# A nanobody on the surface of Moraxella carbonic anhydrase

The surface this nanobody covers on carbonic anhydrase from Moraxella is a set of beta strands bordered by loops, with a mixture of nonpolar, polar and charged side chains. All structures and binding effects described here are computed, and however reasonable they seem, none has been measured.

Target sequence: MVKPRPDGDGNFNLAPNYTASDFEVVNNGHTISFNAKDDKNTLNVNGVDYKLLQFHYHVPSEHTVMNAFYPLEIHFVHQNANGGLAVIGVLVEKGATNINLGKILTDLPKDGKYTGTLSFFNIATIMPTNSPTYAYNGSLTTPPCSEQVQWLLQAKPITADSEQLNTLAKLYNGNNRPVQPQGDRTVHIVE

Starting nanobody sequence: QVQLQESGGGLVQAGESLRLSCAASGGTSSIRVMGWFRQAPGKEREFVASIYVSIGSTYAMDFVKGRFTISRDNSKNTLYLQMNSLKPEDTAVYYCAASEDMLAGFGPEEYDYWGQGTQVTVSS

Co-folded model of the target and the binder:
Amino acid sequence: MVKPRPDGDGNFNLAPNYTASDFEVVNNGHTISFNAKDDKNTLNVNGVDYKLLQFHYHVPSEHTVMNAFYPLEIHFVHQNANGGLAVIGVLVEKGATNINLGKILTDLPKDGKYTGTLSFFNIATIMPTNSPTYAYNGSLTTPPCSEQVQWLLQAKPITADSEQLNTLAKLYNGNNRPVQPQGDRTVHIVE
Amino acid sequence: QVQLQESGGGLVQAGESLRLSCAASGGTSSIRVMGWFRQAPGKEREFVASIYVSIGSTYAMDFVKGRFTISRDNSKNTLYLQMNSLKPEDTAVYYCAASEDMLAGFGPEEYDYWGQGTQVTVSS
Repeated sequence: MVKPRPDGDGNFNLAPNYTASDFEVVNNGHTISFNAKDDKNTLNVNGVDYKLLQFHYHVPSEHTVMNAFYPLEIHFVHQNANGGLAVIGVLVEKGATNINLGKILTDLPKDGKYTGTLSFFNIATIMPTNSPTYAYNGSLTTPPCSEQVQWLLQAKPITADSEQLNTLAKLYNGNNRPVQPQGDRTVHIVE
Repeated sequence: QVQLQESGGGLVQAGESLRLSCAASGGTSSIRVMGWFRQAPGKEREFVASIYVSIGSTYAMDFVKGRFTISRDNSKNTLYLQMNSLKPEDTAVYYCAASEDMLAGFGPEEYDYWGQGTQVTVSS
């Protein structure tokens, strides 16, 4: 990936600080949400600290690459002290079995009557390594959202096998709202 | 089944303080976000501040930042709004609200449960 120029945006910095932690697992009627149970997972974006609120998924993806949707997209939603949101987006393609993704697929609640637990899980293990990041401002695609969001879309996908993808698609399929970045939006590439 | 009961409103003079309380009961384990809204006469209900129950992070709108502090007592399932340096423009009915959605933001439609409201009147 070509690095950004040093003049205008050469200091776009991302510094995740993730550790194994517990999550509450909720079927909220439009996705499975993995809600943070502590504030140990943080993300620094250009010197601003964000705390992880939750992660969730969409089938198919909400972003496209070369005009094609991926079978799955995972969003990691963080919030700063001023209420601003930063979302890491991870695209998932069909491929090799993903052992770490497999850990989140156990005992998913089928409806809102039951709450699950995900114990001792590090979200970094389901993110791509050494991936360029497309950074742009947009809105959340999950209702109800309309506020400005710092998107941090990972350029490299992770993989999941057909069985893993089908497990998530059985619970929710068509819960995506395609992101439509218009031509006047600035997109930064962060190495 | 979640029920929210506000208290602590009243008449105060400009520059004084009030502390609002909101007791939550019934099925409260499903609540992920709690917040305060207010509605002045002839105006729409507007977001004031919120707190994420599990992680304790808070947010307050700029027009009250530094003056109002939201907090929660987990042991009592009680939400608070400490209102300092009150101004006549803070006069409104204040509502406690709660959402089962971790991503609830600033819109009233994002909140599932509401209290009856408590009147705050700030005289000059």

Residues are numbered sequentially along each chain, without an antibody numbering scheme. The binder reaches the target through its three variable loops, CDR1, CDR2 and CDR3, and through framework residue Lys65. Each variant is made from, and compared with, the parent sequence, meaning the best design so far.

## CDR2 and CDR3 across the strands and loops

The first variant pairs Ser54Tyr with Ser57Thr in CDR2 and is predicted to diminish binding. In the parent sequence, Ser54 hydrogen-bonds to the backbone of target Ala36, while Ser57 only grazes target Lys51. Tyrosine carries its hydroxyl much farther out than serine, so it may be unable to keep that bond. The variant cannot be placed reliably on the target, however, and the effects of the two mutations cannot be separated.

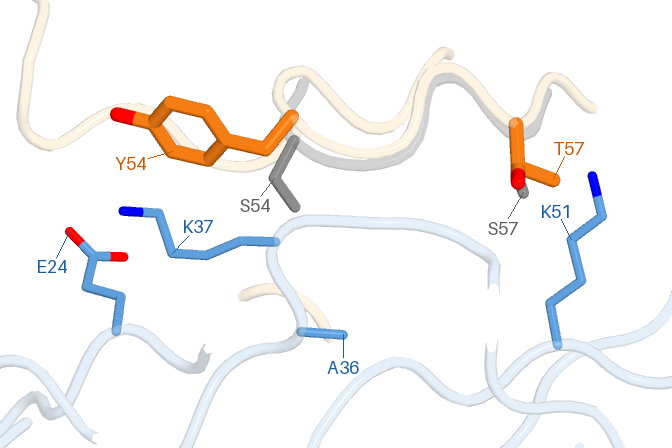
Ser54Tyr and Ser57Thr, with old side chains in gray and new ones in orange, near target Glu24, Ala36, Lys37 and Lys51 in blue. These views use one predicted model apiece and draw its polar contacts as dashes; the text goes by what most predictions agree on, which may be fewer bonds.

Ser57Ala, made alone, is predicted to diminish binding. It removes the hydroxyl from a CDR2 residue that has only a marginal contact with target Lys51, and the variant's position becomes uncertain. So faint a contact does not explain the loss.

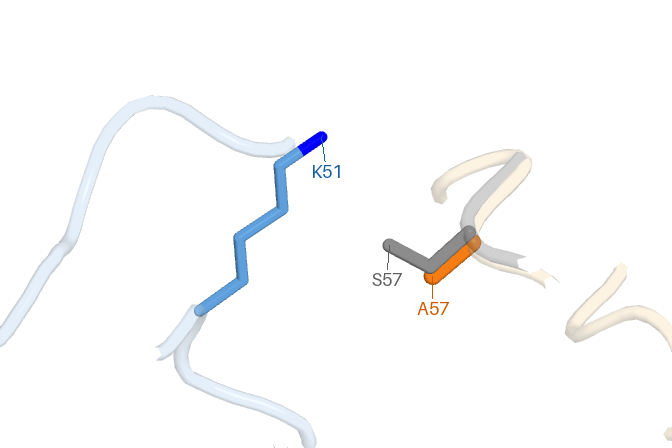
Ser57Ala beside target Lys51.

In CDR3, Met102His and Glu110Arg together are predicted to diminish binding. The binder's Met102 lies across target strand residues Asn35, Leu53 and Gln54, and its Glu110 rests on target Pro144. No dependable arrangement emerges for the replacements. A rigid, polar histidine ring might follow the strands less well than flexible methionine, but the charge reversal at position 110 could also be responsible.

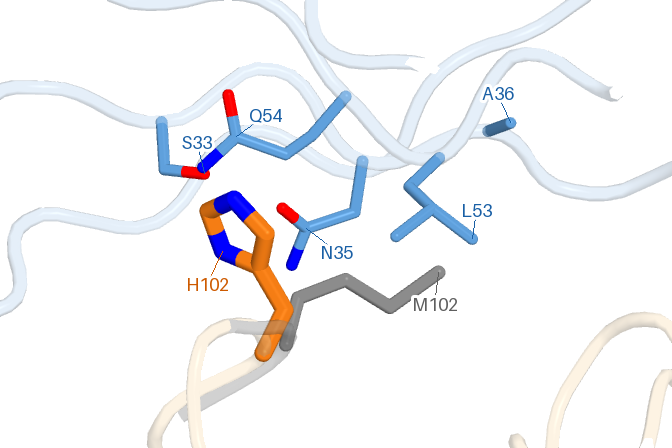
Met102His, overlaid on the parent's pose, near target Asn35, Leu53 and Gln54.

Diminished binding is also the prediction for Ile55Arg in CDR2. The isoleucine sits against target Ala36 and Asp38. An arginine near an aspartate looks attractive, yet the model offers no trustworthy placement in which to find a salt bridge. This spot may need a compact nonpolar side chain more than a complementary charge.

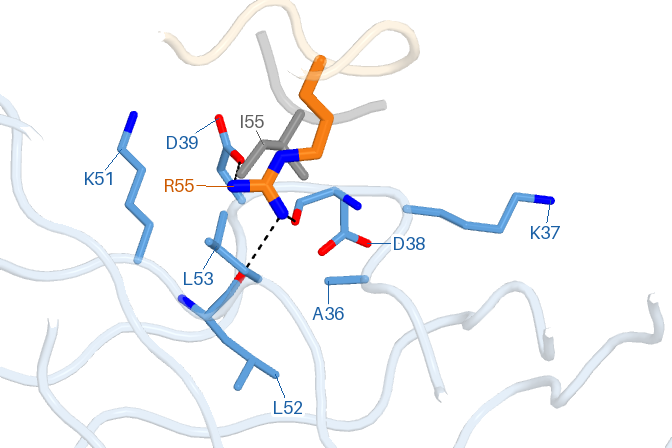
Ile55Arg with target Ala36, Lys37, Asp38 and Asp39.

The CDR3 mutation Phe106Leu is predicted to diminish binding. The parent's aromatic ring leans on Glu147 in a target loop, whereas the leucine's whereabouts are unresolved. Being smaller and still nonpolar, leucine probably gives up contact area while offering the carboxylate nothing in return.

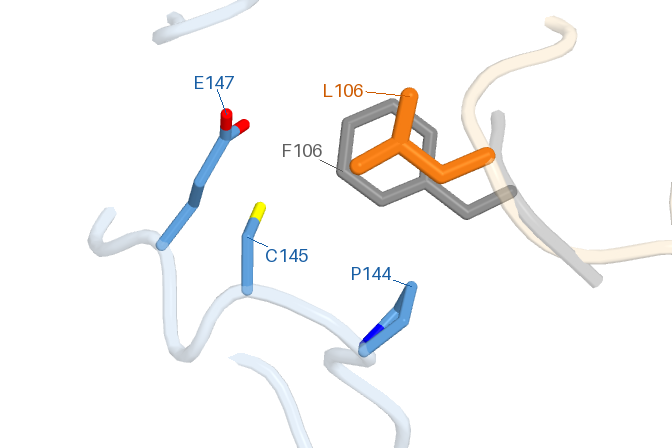
Phe106Leu near target Pro144, Cys145 and Glu147.

Combining Ser57Gly and Tyr59Leu in CDR2 is predicted to diminish binding. The binder's Tyr59 covers target Asn82 and Gly83 and hydrogen-bonds to the Asn82 backbone, while its Ser57 skims target Lys51. Leucine has neither ring nor hydroxyl, and glycine may loosen the loop. With no well-defined complex, either could be the cause, and the starting design remains the parent sequence.

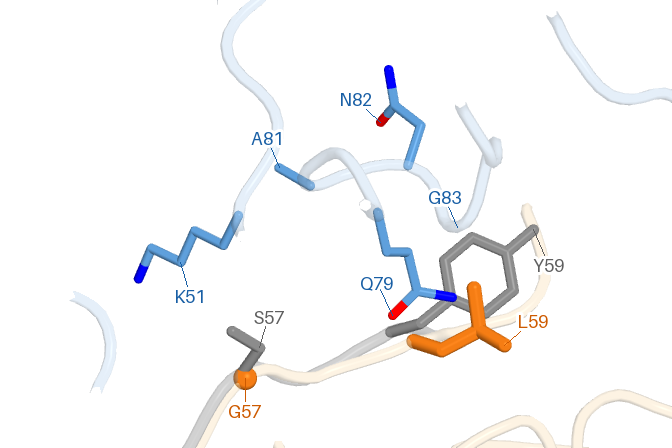
Tyr59Leu and Ser57Gly, superimposed on the parent's pose, with target Lys51, Gln79, Asn82 and Gly83.

Tyr52Arg, also in CDR2, is predicted to boost binding greatly. The tyrosine lies against target Leu53 and Gln79 and hydrogen-bonds to the latter. Arginine keeps both the Leu53 contact and the hydrogen bond, and the binder's Leu103 now reaches target Leu53 as well. An aliphatic stem ending in hydrogen-bond donors plausibly suits a leucine next to a glutamine, although these modest contact changes do not fully explain so large a gain. Arg52 is carried forward in the new parent sequence.

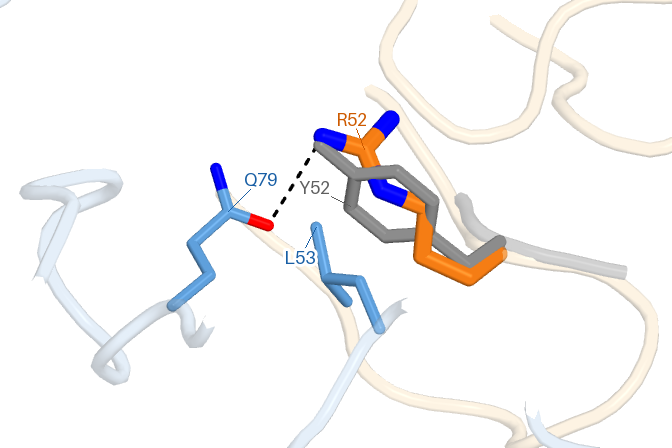
Tyr52Arg with target Leu53 and Gln79.

## The CDR loops and the target's acidic flanks

Glu110Gln in CDR3 is predicted to leave binding about the same. Glutamine rests on target Pro144 as glutamate does, which suggests that this contact does not depend on a negative charge. The parent sequence keeps Glu110.

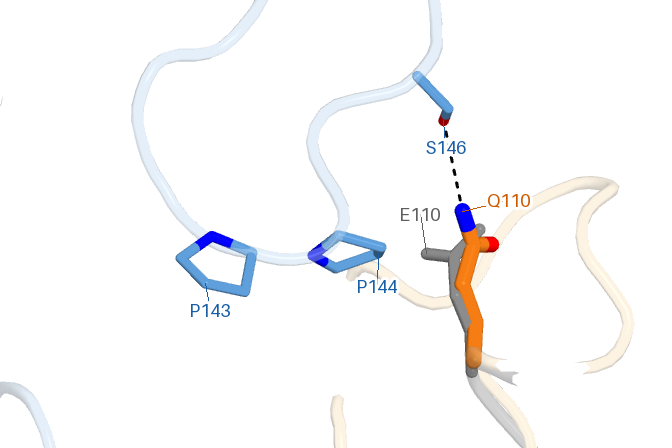
Glu110Gln near target Pro143, Pro144 and Ser146.

A variant with Arg32Gly in CDR1 and Ser54Leu in CDR2 is predicted to diminish binding sharply. The binder's Arg32 forms a salt bridge with target Glu24 and lies against target Val26. Glycine has no side chain for either job, and leucine lacks serine's hydroxyl for bonding to the backbone of target Ala36. The variant finds no convincing fit, and either loss could contribute.

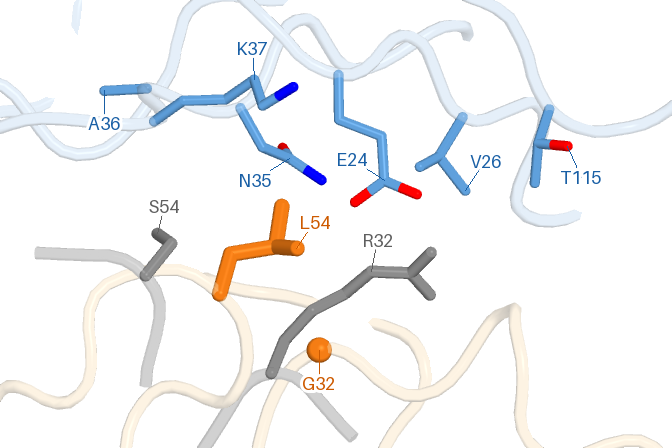
Ser54Leu and Arg32Gly with target Glu24, Val26 and Ala36.

For Arg32Asn in CDR1 with Glu109Trp in CDR3, the prediction is greatly diminished binding. Asparagine is short and neutral, so it cannot reproduce the salt bridge to target Glu24. The binder's Glu109 has no persistent partner on the target, though a bulky tryptophan there might disturb the loop. The modelled complex is too uncertain to distinguish these explanations.

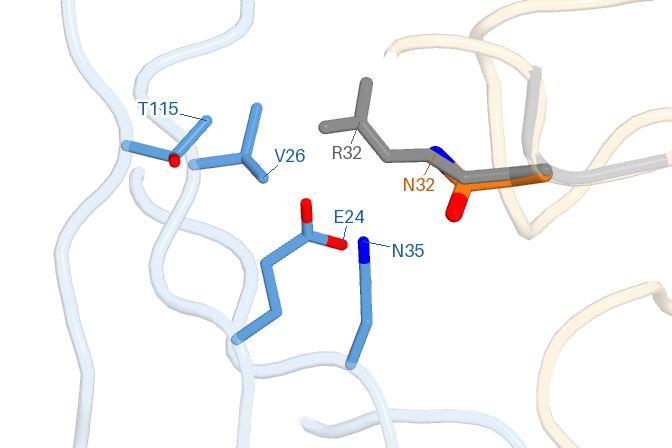
Arg32Asn, overlaid on the parent's pose, near target Glu24, Val26, Asn35 and Thr115.

Ile55Glu in CDR2 is predicted to diminish binding severely. It puts a carboxylate where isoleucine meets target Ala36 and Asp38, with target Asp39 nearby. Repulsion is a reasonable guess, although the new contacts cannot be established. Since arginine also fares poorly here, loss of the nonpolar fit is the explanation that covers both variants.

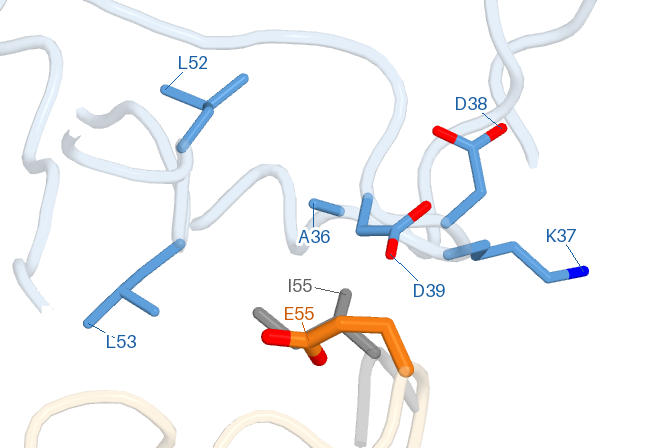
Ile55Glu, placed in the parent's pose, with target Ala36, Asp38 and Asp39.

Arg32Trp in CDR1 and Phe106Trp in CDR3 are together predicted to diminish binding by a wide margin. At binder position 32, tryptophan might cover target Val26 but has no charge to pair with target Glu24. At position 106, it enlarges the ring that meets target Glu147. Neither new ring can be located with confidence, and their shares of the loss are unknown.

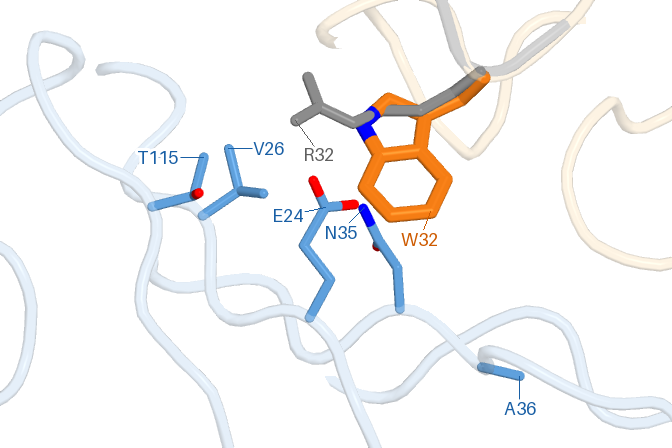
Arg32Trp, superimposed on the parent's pose, near target Glu24, Val26 and Thr115.

## CDR3 from the loop edge to the central strands

Predicted binding is essentially unchanged by Gly107Ala. Neither glycine nor alanine makes a lasting contact with the target from this CDR3 position, so the added methyl group appears to be tolerated. The parent sequence stays as it is.

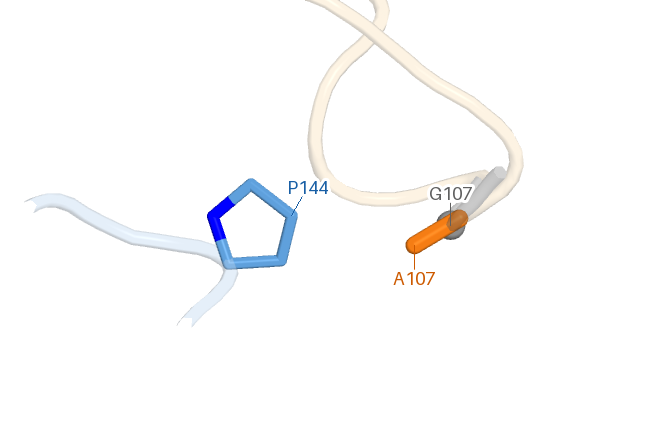
Gly107Ala near target Pro144.

Leu103Phe in CDR3 is predicted to diminish binding strongly. The leucine nestles among target Leu53, Gln54 and Val77 on the strands, while the phenylalanine variant has no clear docking position. Both side chains are hydrophobic, so the likely difficulty is shape: a broad, flat ring may not fit where a branched chain does.

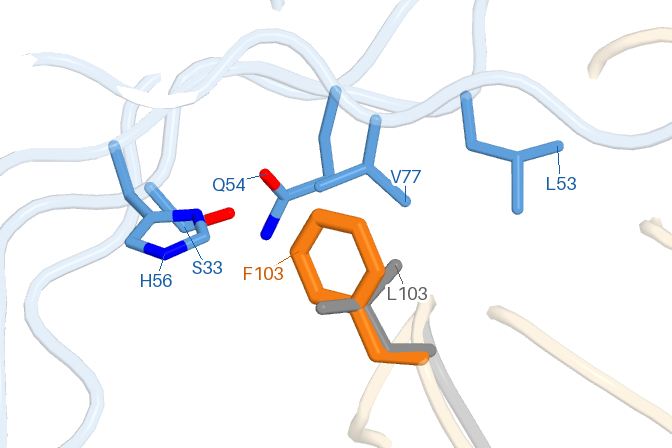
Leu103Phe, overlaid on the parent's pose, with target Leu53, Gln54, His56 and Val77.

## Around target Glu24, Ala36 and Glu147

On its own, Arg32Gly is predicted to diminish binding greatly. Removing this CDR1 side chain takes away the salt bridge to target Glu24 and the contact with target Val26, and leaves the binder's placement in doubt. This variant isolates position 32, and the earlier pairs containing glycine, asparagine or tryptophan there are consistent with a need for a long, positive side chain.

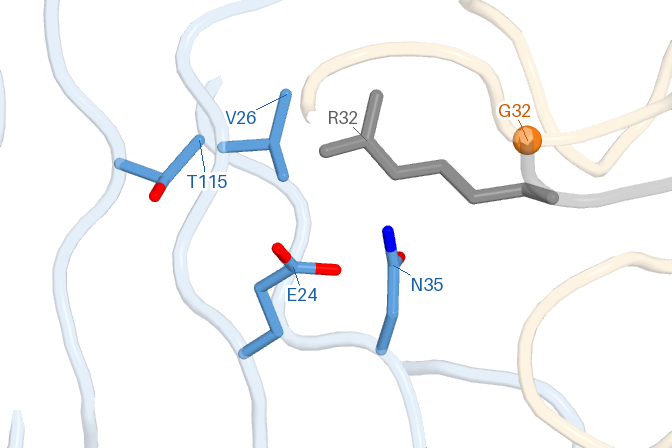
Arg32Gly with target Glu24, Val26, Asn35 and Thr115.

Ser54Phe in CDR2, joined by Glu109Ile in CDR3, is predicted to diminish binding steeply. A phenylalanine side chain cannot make serine's hydrogen bond to the backbone of target Ala36, whereas the binder's Glu109 has no regular contact to lose. The new geometry is unresolved. Every variant with a bulky residue at position 54 fares poorly, hinting at limited room, but each carries a second mutation that could be responsible.

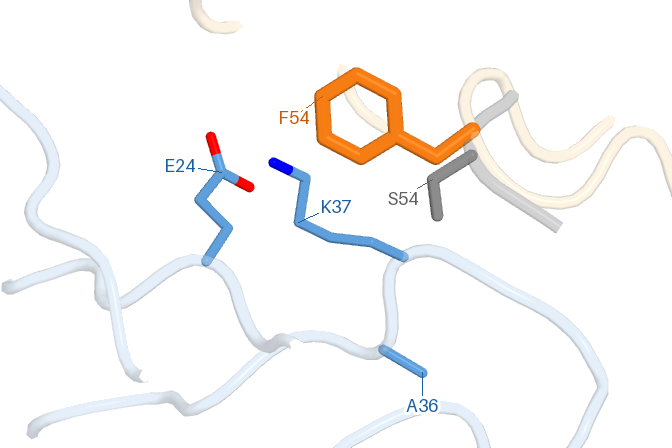
Ser54Phe near target Glu24, Ala36 and Lys37.

Phe106Arg with Gly107Ala, both in CDR3, is predicted to boost binding greatly. Where phenylalanine simply leans on target Glu147, arginine forms a salt bridge with it, and Ala107 brushes target Ser146. In CDR2, Ile55 gains contact with target Asp39, and Tyr59 with target Gln79. Because Gly107Ala alone makes little difference to the same parent sequence, the new charge pair is the likely source of the gain, though alanine may assist it. Both mutations are kept.

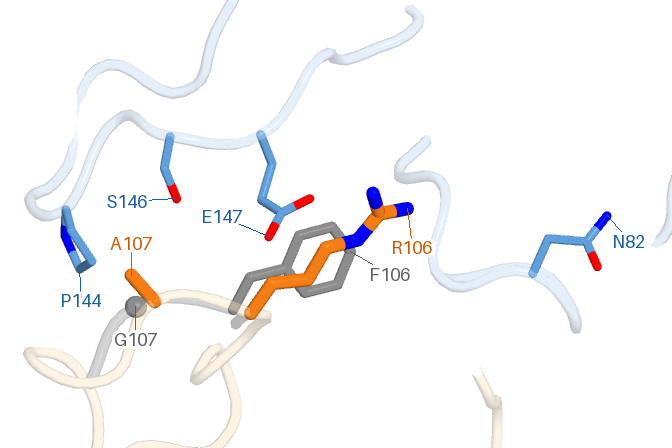
Phe106Arg and Gly107Ala with target Asn82, Pro144, Ser146 and Glu147.

## The whole interface

The best design overall carries Tyr52Arg, Phe106Arg and Gly107Ala. It is predicted to bind far better than the starting nanobody, and its interface is modelled with confidence.

Final nanobody sequence: QVQLQESGGGLVQAGESLRLSCAASGGTSSIRVMGWFRQAPGKEREFVASIRVSIGSTYAMDFVKGRFTISRDNSKNTLYLQMNSLKPEDTAVYYCAASEDMLAGRAPEEYDYWGQGTQVTVSS

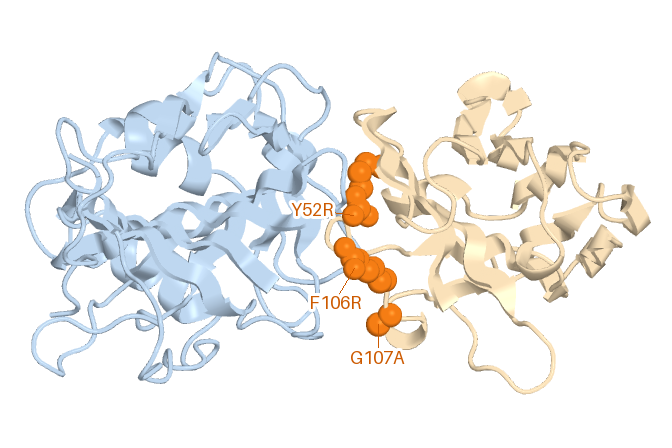
The whole final complex, with the target in pale blue, the binder in pale orange and the side chains that differ from the start as orange spheres.

The predictions favor a binder with arginine at three positions: Arg32 and Arg106 pair with target Glu24 and Glu147, respectively, while Arg52 lies on target Leu53 and hydrogen-bonds to target Gln79. They also favor nonpolar side chains of moderate size, with Leu103 and probably Met102 over the strands around target Leu53 and Gln54, and Ile55 against target Ala36, Asp38 and Asp39.

Polar residues complete the modelled interface. The binder's small Ser54 bonds to the backbone of target Ala36, its Tyr59 covers target Gln79, Asn82 and Gly83, and its Lys65, which no variant tests, bonds to target Asn82. Serine is preferred at binder position 57 for reasons the contacts leave open, and position 110 accepts either glutamate or glutamine.

The predictions argue against removing the binder's Arg32, putting either charge at position 55, enlarging Leu103 to phenylalanine or using leucine at position 106. Bulk at position 54 also looks unfavorable, though that evidence comes only from paired mutations. An acidic neighbor alone is not enough to justify a positive side chain: arginine is favored opposite target Glu24 and Glu147, but beside target Asp38 the predicted preference is for isoleucine.